# Designing an antibody Fv against a ShKT domain-containing protein

Our target is a bacterial ShKT domain-containing protein: MKRYRINKNTSNNPNGNNEVHNEDCYFYSRILSYEDLGLHVNCQSAVAEAKRRCYVRADGCKTCSPTCHRG

Our starting Fv, numbered sequentially along each chain: VH: QVQLQESGPGLVKPSETLSLTCTVSGGSISGYFLSWVRQPPGKGLEWIGYIRRGGITNYNPSLKSRLTISVDMSKSQFSLTLSSATAADTAVYYCARDSDDEDINAIAYWGQGTLVTVSS VL: DIVMTQSPLSLPVTPGEPASISCRSSQSFPQELDHNLLAWYLQKPGQSPQLLIYLVSNRLSGVPDRFSGSGSGTDFTLKISRVEAEDVGVYYCMQSQDERYTFGQGTRLEIK

Co-folded model of the target and the binder:
Amino acid sequence: MKRYRINKNTSNNPNGNNEVHNEDCYFYSRILSYEDLGLHVNCQSAVAEAKRRCYVRADGCKTCSPTCHRG
Amino acid sequence: QVQLQESGPGLVKPSETLSLTCTVSGGSISGYFLSWVRQPPGKGLEWIGYIRRGGITNYNPSLKSRLTISVDMSKSQFSLTLSSATAADTAVYYCARDSDDEDINAIAYWGQGTLVTVSS
Amino acid sequence: DIVMTQSPLSLPVTPGEPASISCRSSQSFPQELDHNLLAWYLQKPGQSPQLLIYLVSNRLSGVPDRFSGSGSGTDFTLKISRVEAEDVGVYYCMQSQDERYTFGQGTRLEIK
Repeated sequence: MKRYRINKNTSNNPNGNNEVHNEDCYFYSRILSYEDLGLHVNCQSAVAEAKRRCYVRADGCKTCSPTCHRG
Repeated sequence: QVQLQESGPGLVKPSETLSLTCTVSGGSISGYFLSWVRQPPGKGLEWIGYIRRGGITNYNPSLKSRLTISVDMSKSQFSLTLSSATAADTAVYYCARDSDDEDINAIAYWGQGTLVTVSS
Repeated sequence: DIVMTQSPLSLPVTPGEPASISCRSSQSFPQELDHNLLAWYLQKPGQSPQLLIYLVSNRLSGVPDRFSGSGSGTDFTLKISRVEAEDVGVYYCMQSQDERYTFGQGTRLEIK
């Protein structure tokens, strides 16, 4: 299991997506405005939790969560 | 207060392996970005690579094929090896660590630097 | 990789006068972050580099307020409002925006 974060600010994202990052992702510690999603076995679980918290366009980071990345 | 100190041979023969160790005191190495940076005499700073959370490394592409960065948590140390040394590897080598402050996200602590000369 | 290009490479300044150093990136910073991880370092003669500015414009605690950083897009600037003798050294910009760190080539500031 890995801890996940989701970025809150989407002003620089072309598609308006919030992206989930696991704790081994380069960007995990680089996000200044984020919400902690807790521990998840995979990015599918993390994205599902983000959507439950109303991040309706939650997406996977292209680098650390490619199977959840839709763009 | 976090202090970093480089150690290792100052003279390396061509084709041999350049090896350095950084000892960190007054702070942790766990979970931080731990970098090596070098500076050839009279020239600018060149980032070599880092090791970070999860043992994940990232290396300067020009050095990647010869480079290994590793960590020894029990000794509070991280190390650099650069195989097949040439005269172009002559430089002052710095070890470095990112800031404790998550908002900074940049190198904040530097060792004193150690000159390594590659010469026959 | 993102290449950071500094100008000028040599900057002689009369004490008490302002100085300005430019740093330009070869491409826009990746958009995974909502901020720019652009830092400025000073390497005084015979010393290790020291961090001055992070996040484009934030002074590290203990850095004099005559130092200021600014910029956006691909263009970043470090300004010293009134140069003092202790400011002599080589200034580097550094990006940590993508997964590999990159330094600019350095700007040597000297008192003339």

The structures and binding effects we will see, however plausible, are computed predictions rather than measurements.

## Candidate 1

In comparison to the starting design, our first reference, the binder carrying heavy I56->L + light Y101->R shows a predicted loss of affinity. Heavy I56 originally rests against target D24, while light Y101 touches target Y26 and hydrogen-bonds to target R30. An arginine beside R30 might be repelled, but the candidate cannot be placed reliably, so that remains a guess.

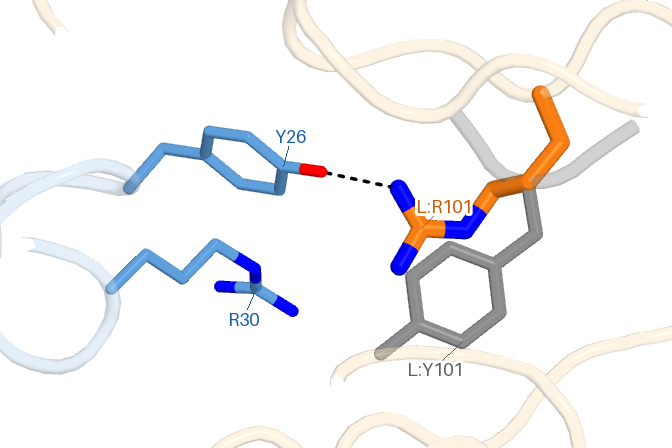
Light Y101->R near target Y26 and R30, with the old side chain gray, the new one orange and target residues blue. Here and below, any dashes link polar atoms that lie close in one sampled model; the discussion ignores those that don't recur across predictions.

## Candidate 2

We evaluate light L37->F + light S96->Q for their effect on binding, and the predicted call is unfavorable. The phenylalanine keeps the leucine's contact with target R30 and reaches target L32, and light position 96 retains its backbone hydrogen bond to target Y26. However, light H35 loses its bond to the target R30 backbone, and heavy D103 slips off target L32. Perhaps the added bulk displaces these neighbors.

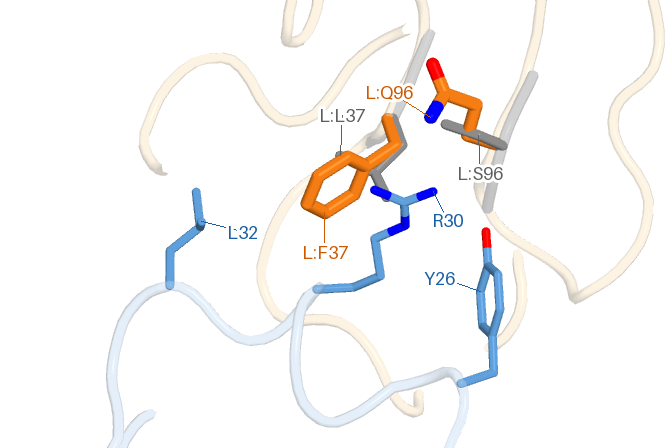
Light L37->F + light S96->Q with target Y26, R30 and L32.

## Candidate 3

Next come heavy G54->R + light Q97->N: predicted binding improves. In CDR-H2, the glycine only grazes target D24, whereas the arginine lies against it and forms a salt bridge. Heavy R53 now pairs with D24 too, although heavy R52 leaves target Y26. Light position 97 stays peripheral, so positive charge facing an acidic loop is the likelier explanation. This pair becomes the reference.

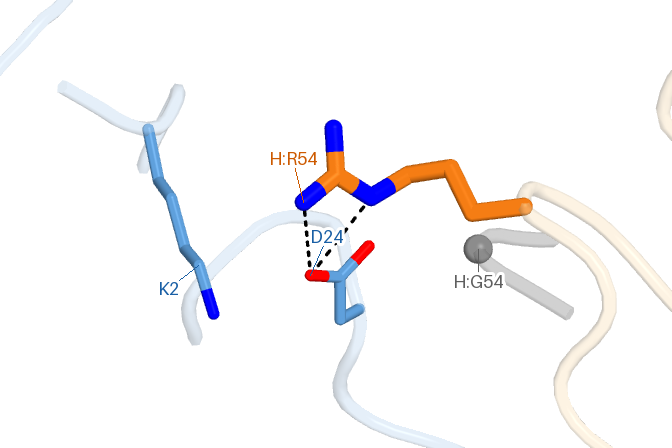
Heavy G54->R with target K2 and D24.

## Candidate 4

Compared with the reference, the binder carrying light Q31->H shows essentially no change in predicted affinity. The glutamine in CDR-L1 touches target N12, and the histidine ring extends that contact to target P14. A little extra surface is apparently not enough, and we keep the reference.

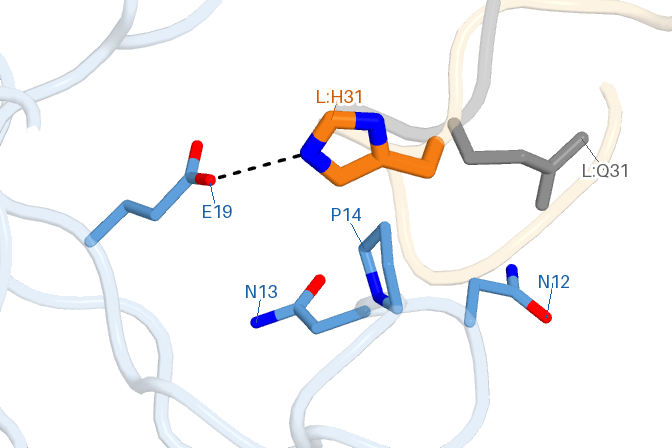
Light Q31->H with target N12, N13, P14 and E19.

## Candidate 5

For heavy R52->Y + heavy I56->V + light L37->N, the computed verdict on binding is strongly unfavorable. Heavy R52 hydrogen-bonds to the target D24 backbone, but the tyrosine merely skims that loop. The valine still meets D24, while the asparagine nearly lets go of target R30. Heavy N105 gains a bond to the R30 backbone, yet weakening both sites probably costs more.

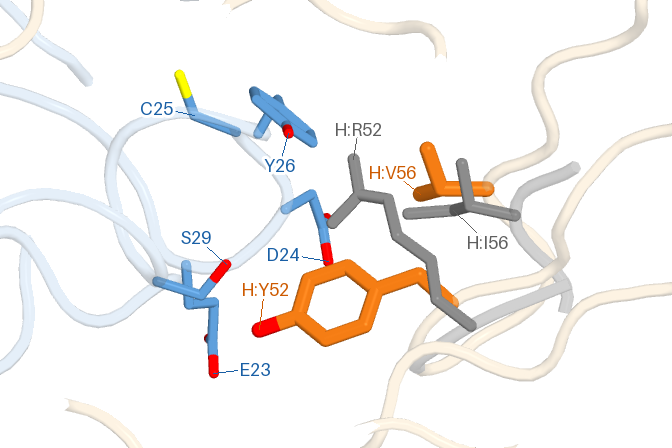
Heavy R52->Y + heavy I56->V with target E23, D24, C25, Y26 and S29.

## Candidate 6

Now consider heavy I56->T + light L37->Q + light N97->Q: predicted binding worsens. The smaller threonine largely withdraws from target D24, and light position 97 remains marginal. Light Q37 stays against target R30 and hydrogen-bonds to target Y26, and heavy R52 and N105 also gain bonds. But light H35 loses the target R30 backbone, and light L55 loses target L32. New hydrogen bonds need not repay the contacts they displace.

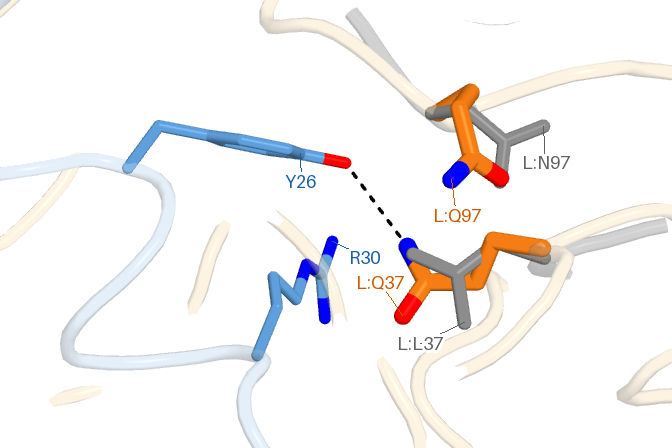
Light L37->Q + light N97->Q with target Y26 and R30.

## Candidate 7

Relative to the reference, the binder carrying light L33->Y is predicted to lose affinity. The leucine nestles among target F27, R30 and I31, with its backbone hydrogen-bonded to target N12. Tyrosine keeps only F27. Since this replacement comes alone, we can infer that the spot suits a branched aliphatic side chain better than a long, flat ring.

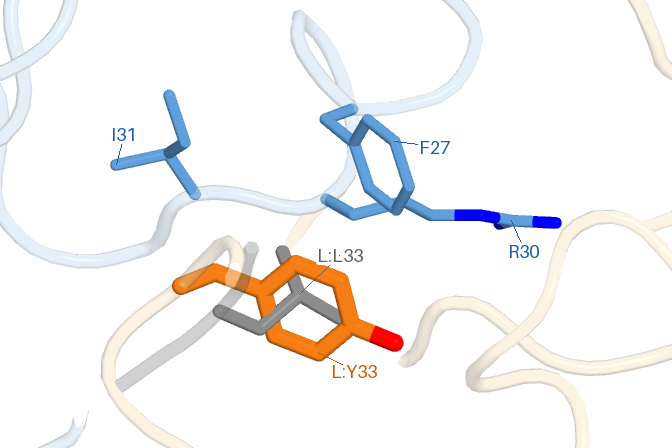
Light L33->Y with target F27, R30 and I31.

## Candidate 8

We assess heavy D103->Y + light L37->Y, and the predicted effect on binding is highly unfavorable. Heavy Y103 settles against target L32, which the aspartate only brushes. Light Y37 keeps target R30 and adds a bond to its backbone, and light E32 and D34 find new contacts. Meanwhile, light H35 loses its own bond to that backbone, light L33 leaves target I31, and light L55 leaves target L32. The rings may be crowding a well-fitted patch.

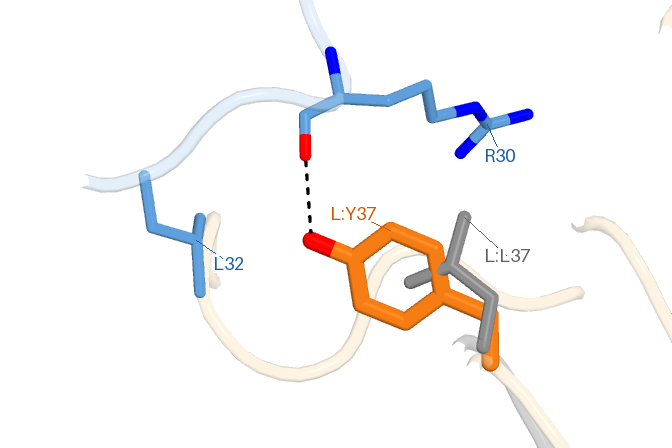
Light L37->Y with target R30 and L32.

## Candidate 9

Here we have heavy E102->D + light D34->V: modelled binding weakens. Heavy position 102 is at the fringe before and after. The valine preserves the aspartate's contact with target N9 and its backbone bond to target N12. The losses are nearby, where light Q31 leaves target N12 and light L33 leaves target I31, hinting that CDR-L1 has shifted.

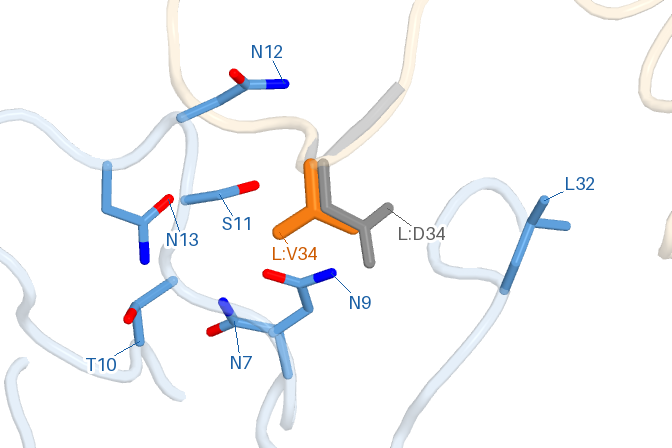
Light D34->V with target N7, N9, T10, S11, N12, N13 and L32.

## Candidate 10

Against the reference, the binder carrying heavy R52->T + heavy R53->W shows a large predicted loss of affinity. These arginines supply hydrogen bonds to the backbone of target E23 and D24, and heavy R53 forms salt bridges with both. Neither new residue holds a lasting contact, and heavy N105 loses its bond to target R30. Light E99 and Y101 gain contacts, but these apparently cannot replace the grip on the acidic loop.

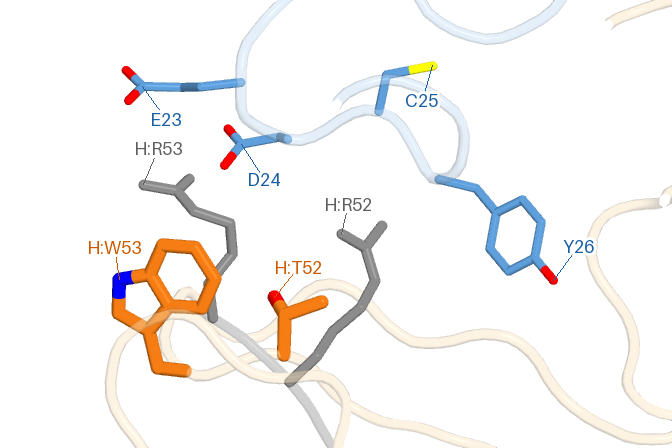
Heavy R52->T + heavy R53->W with target E23, D24, C25 and Y26.

## Candidate 11

For heavy R52->I + light E32->W, the call on predicted binding is strongly unfavorable. The tryptophan removes a negative charge near target E19 and extends contact from target F27 to H21 and I31. The isoleucine side chain, however, cannot donate the arginine's hydrogen bond to target D24, and it disengages. Heavy position 52 is again the suspect, leaving the tryptophan's own worth unknown.

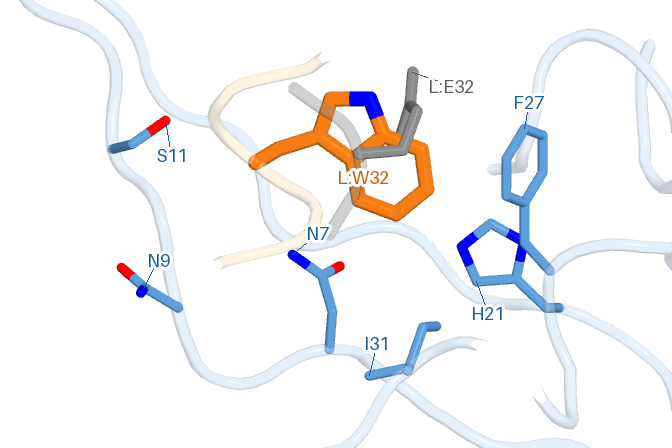
Light E32->W with target N7, N9, S11, H21, F27 and I31, the old binder laid onto the new pose.

## Candidate 12

We turn to heavy R53->H + heavy R54->Q + light L33->S: predicted binding falls sharply. In the reference, the arginines pair with the target's acidic E23 and D24 loop, and the leucine fits against target F27, R30 and I31. No dependable arrangement emerges for the candidate, so we can only suspect that surrendering charge and hydrophobic contact together is too much.

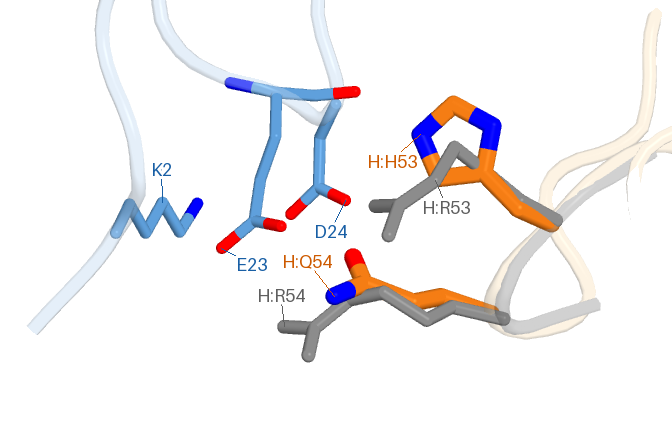
Heavy R53->H + heavy R54->Q with target K2, E23 and D24, the variant laid onto the earlier design's pose.

## Candidate 13

In comparison to the reference, the binder carrying heavy D98->E + light Q31->H + light R100->S shows a predicted gain in affinity. The longer glutamate maintains the salt bridge with target R30. The histidine goes beyond target N12 to N13 and P14, and hydrogen-bonds to target E19. Light position 100 has no stable contact either way, while light Y101 gains target Y26. The histidine alone was neutral, so its companions probably matter, and all three go forward.

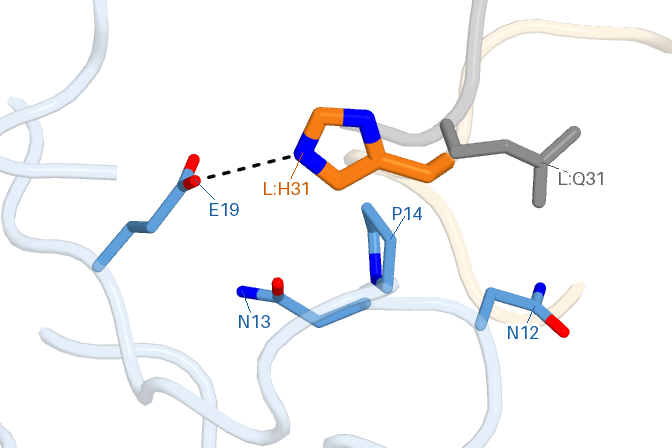
Light Q31->H with target N12, N13, P14 and E19.

## Candidate 14

We evaluate heavy N105->L, and the predicted call on binding is favorable. In CDR-H3, the asparagine touches and hydrogen-bonds to target R30. Leucine gives up that bond but lies against both R30 and target L32, while light Y101 moves its hydrogen bond from R30 to target Y26. With heavy E98 already answering the charge, covering the arginine's hydrocarbon stem and the nearby leucine seems more valuable. This is our new reference.

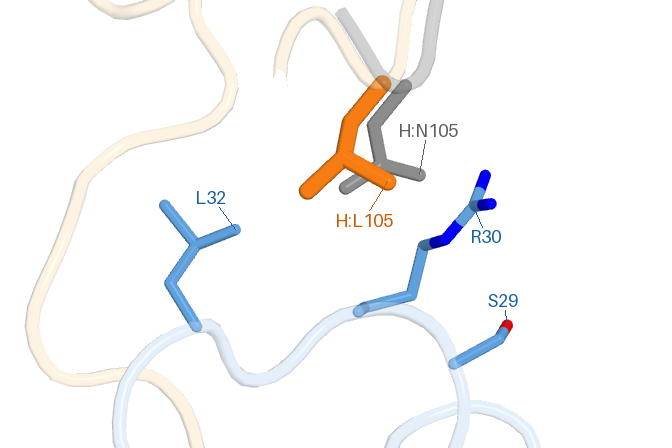
Heavy N105->L with target S29, R30 and L32.

## Candidate 15

The replacements here are heavy Y50->A + light N97->L + light E99->Q: predicted binding worsens greatly. Heavy Y50 and light E99 both border target Y26 in the reference, and light N97 just brushes it. Alanine would remove an aromatic wall around that tyrosine, but the modelled complex is too uncertain to show the cause.

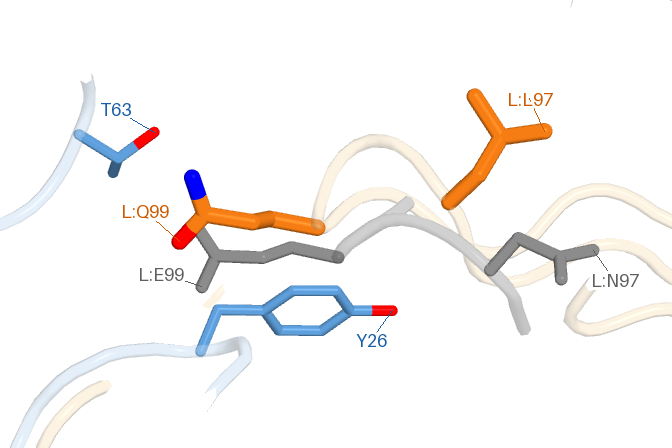
Light N97->L + light E99->Q with target Y26 and T63.

## Candidate 16

Compared with the reference, the binder carrying heavy F33->V + heavy I56->E + heavy D103->N suffers a large predicted drop in affinity. The CDR-H1 phenylalanine spans target Y26 and R30, whereas valine scarcely reaches R30. The glutamate puts a like charge near target D24 and makes little contact, and the asparagine loses a faint touch on target L32. Neighboring contacts reshuffle too, but the missing ring and the charge mismatch are both plausible causes.

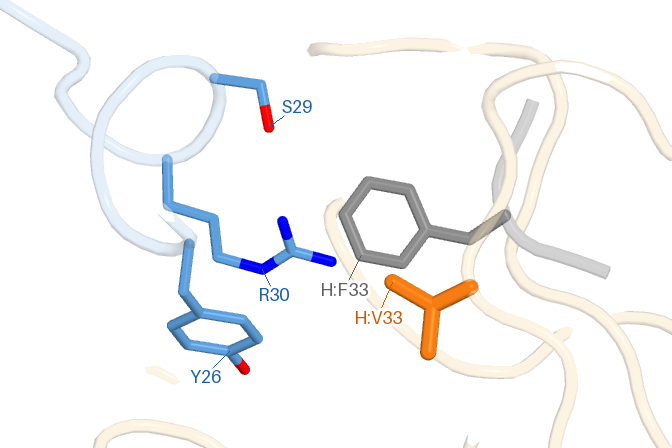
Heavy F33->V with target Y26, S29 and R30.

## Candidate 17

We test light N97->Q, and the predicted effect on binding is neutral. Either amide only grazes target Y26 and F27. Light P30 leaves target F27, and light H31 loses its bond to target E19, though light E32 also moves away from that like charge. The reference stays. Because this restores the original glutamine, it suggests that heavy G54->R drove the gain in candidate 3.

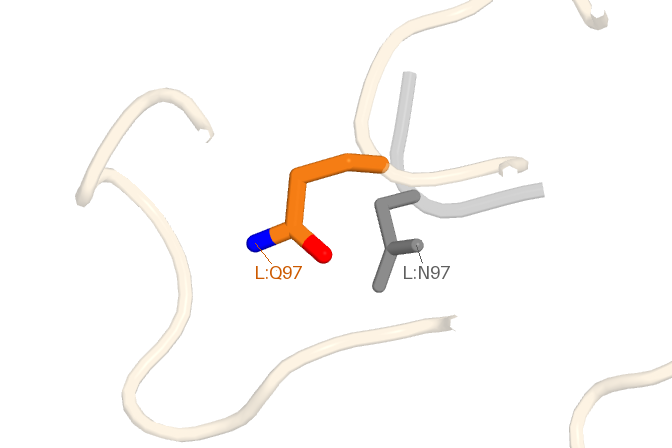
Light N97->Q, with no target residue close enough to be drawn.

## What this target wants from a binder

The best design is candidate 14, carrying heavy G54->R + heavy D98->E + heavy N105->L + light Q31->H + light Q97->N + light R100->S. It is predicted to bind far better than the start, with moderate confidence in the modelled interface.

Its sequence is: VH: QVQLQESGPGLVKPSETLSLTCTVSGGSISGYFLSWVRQPPGKGLEWIGYIRRRGITNYNPSLKSRLTISVDMSKSQFSLTLSSATAADTAVYYCARESDDEDILAIAYWGQGTLVTVSS VL: DIVMTQSPLSLPVTPGEPASISCRSSQSFPHELDHNLLAWYLQKPGQSPQLLIYLVSNRLSGVPDRFSGSGSGTDFTLKISRVEAEDVGVYYCMQSNDESYTFGQGTRLEIK

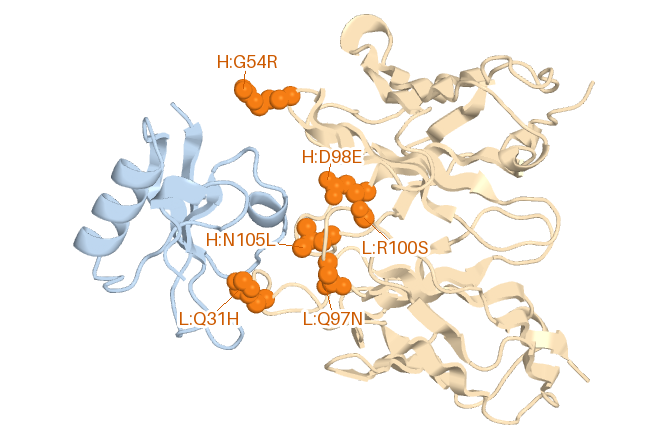
The whole final complex, target pale blue and binder pale orange, with side chains that differ from the start as orange spheres.

At the target's E23 and D24 loop, the predictions favor positive charge and hydrogen-bond donors, supplied by arginines at heavy 52, 53 and 54, with isoleucine alongside at heavy 56. Around the target's helical Y26, they favor keeping aromatic rings at heavy 33, heavy 50 and light 101.

For target R30 and its neighbors F27, I31 and L32, they favor an acid at heavy 98, leucines at heavy 105, light 33 and light 37, and light H35 bonded to the R30 backbone.

They argue against stripping the CDR-H2 arginines, bringing an acid toward target D24, or putting aromatic bulk at light 33 or 37. Most of these warnings rest on combined replacements. The firmest lessons come from single ones, and both favor leucine, at light 33 and heavy 105.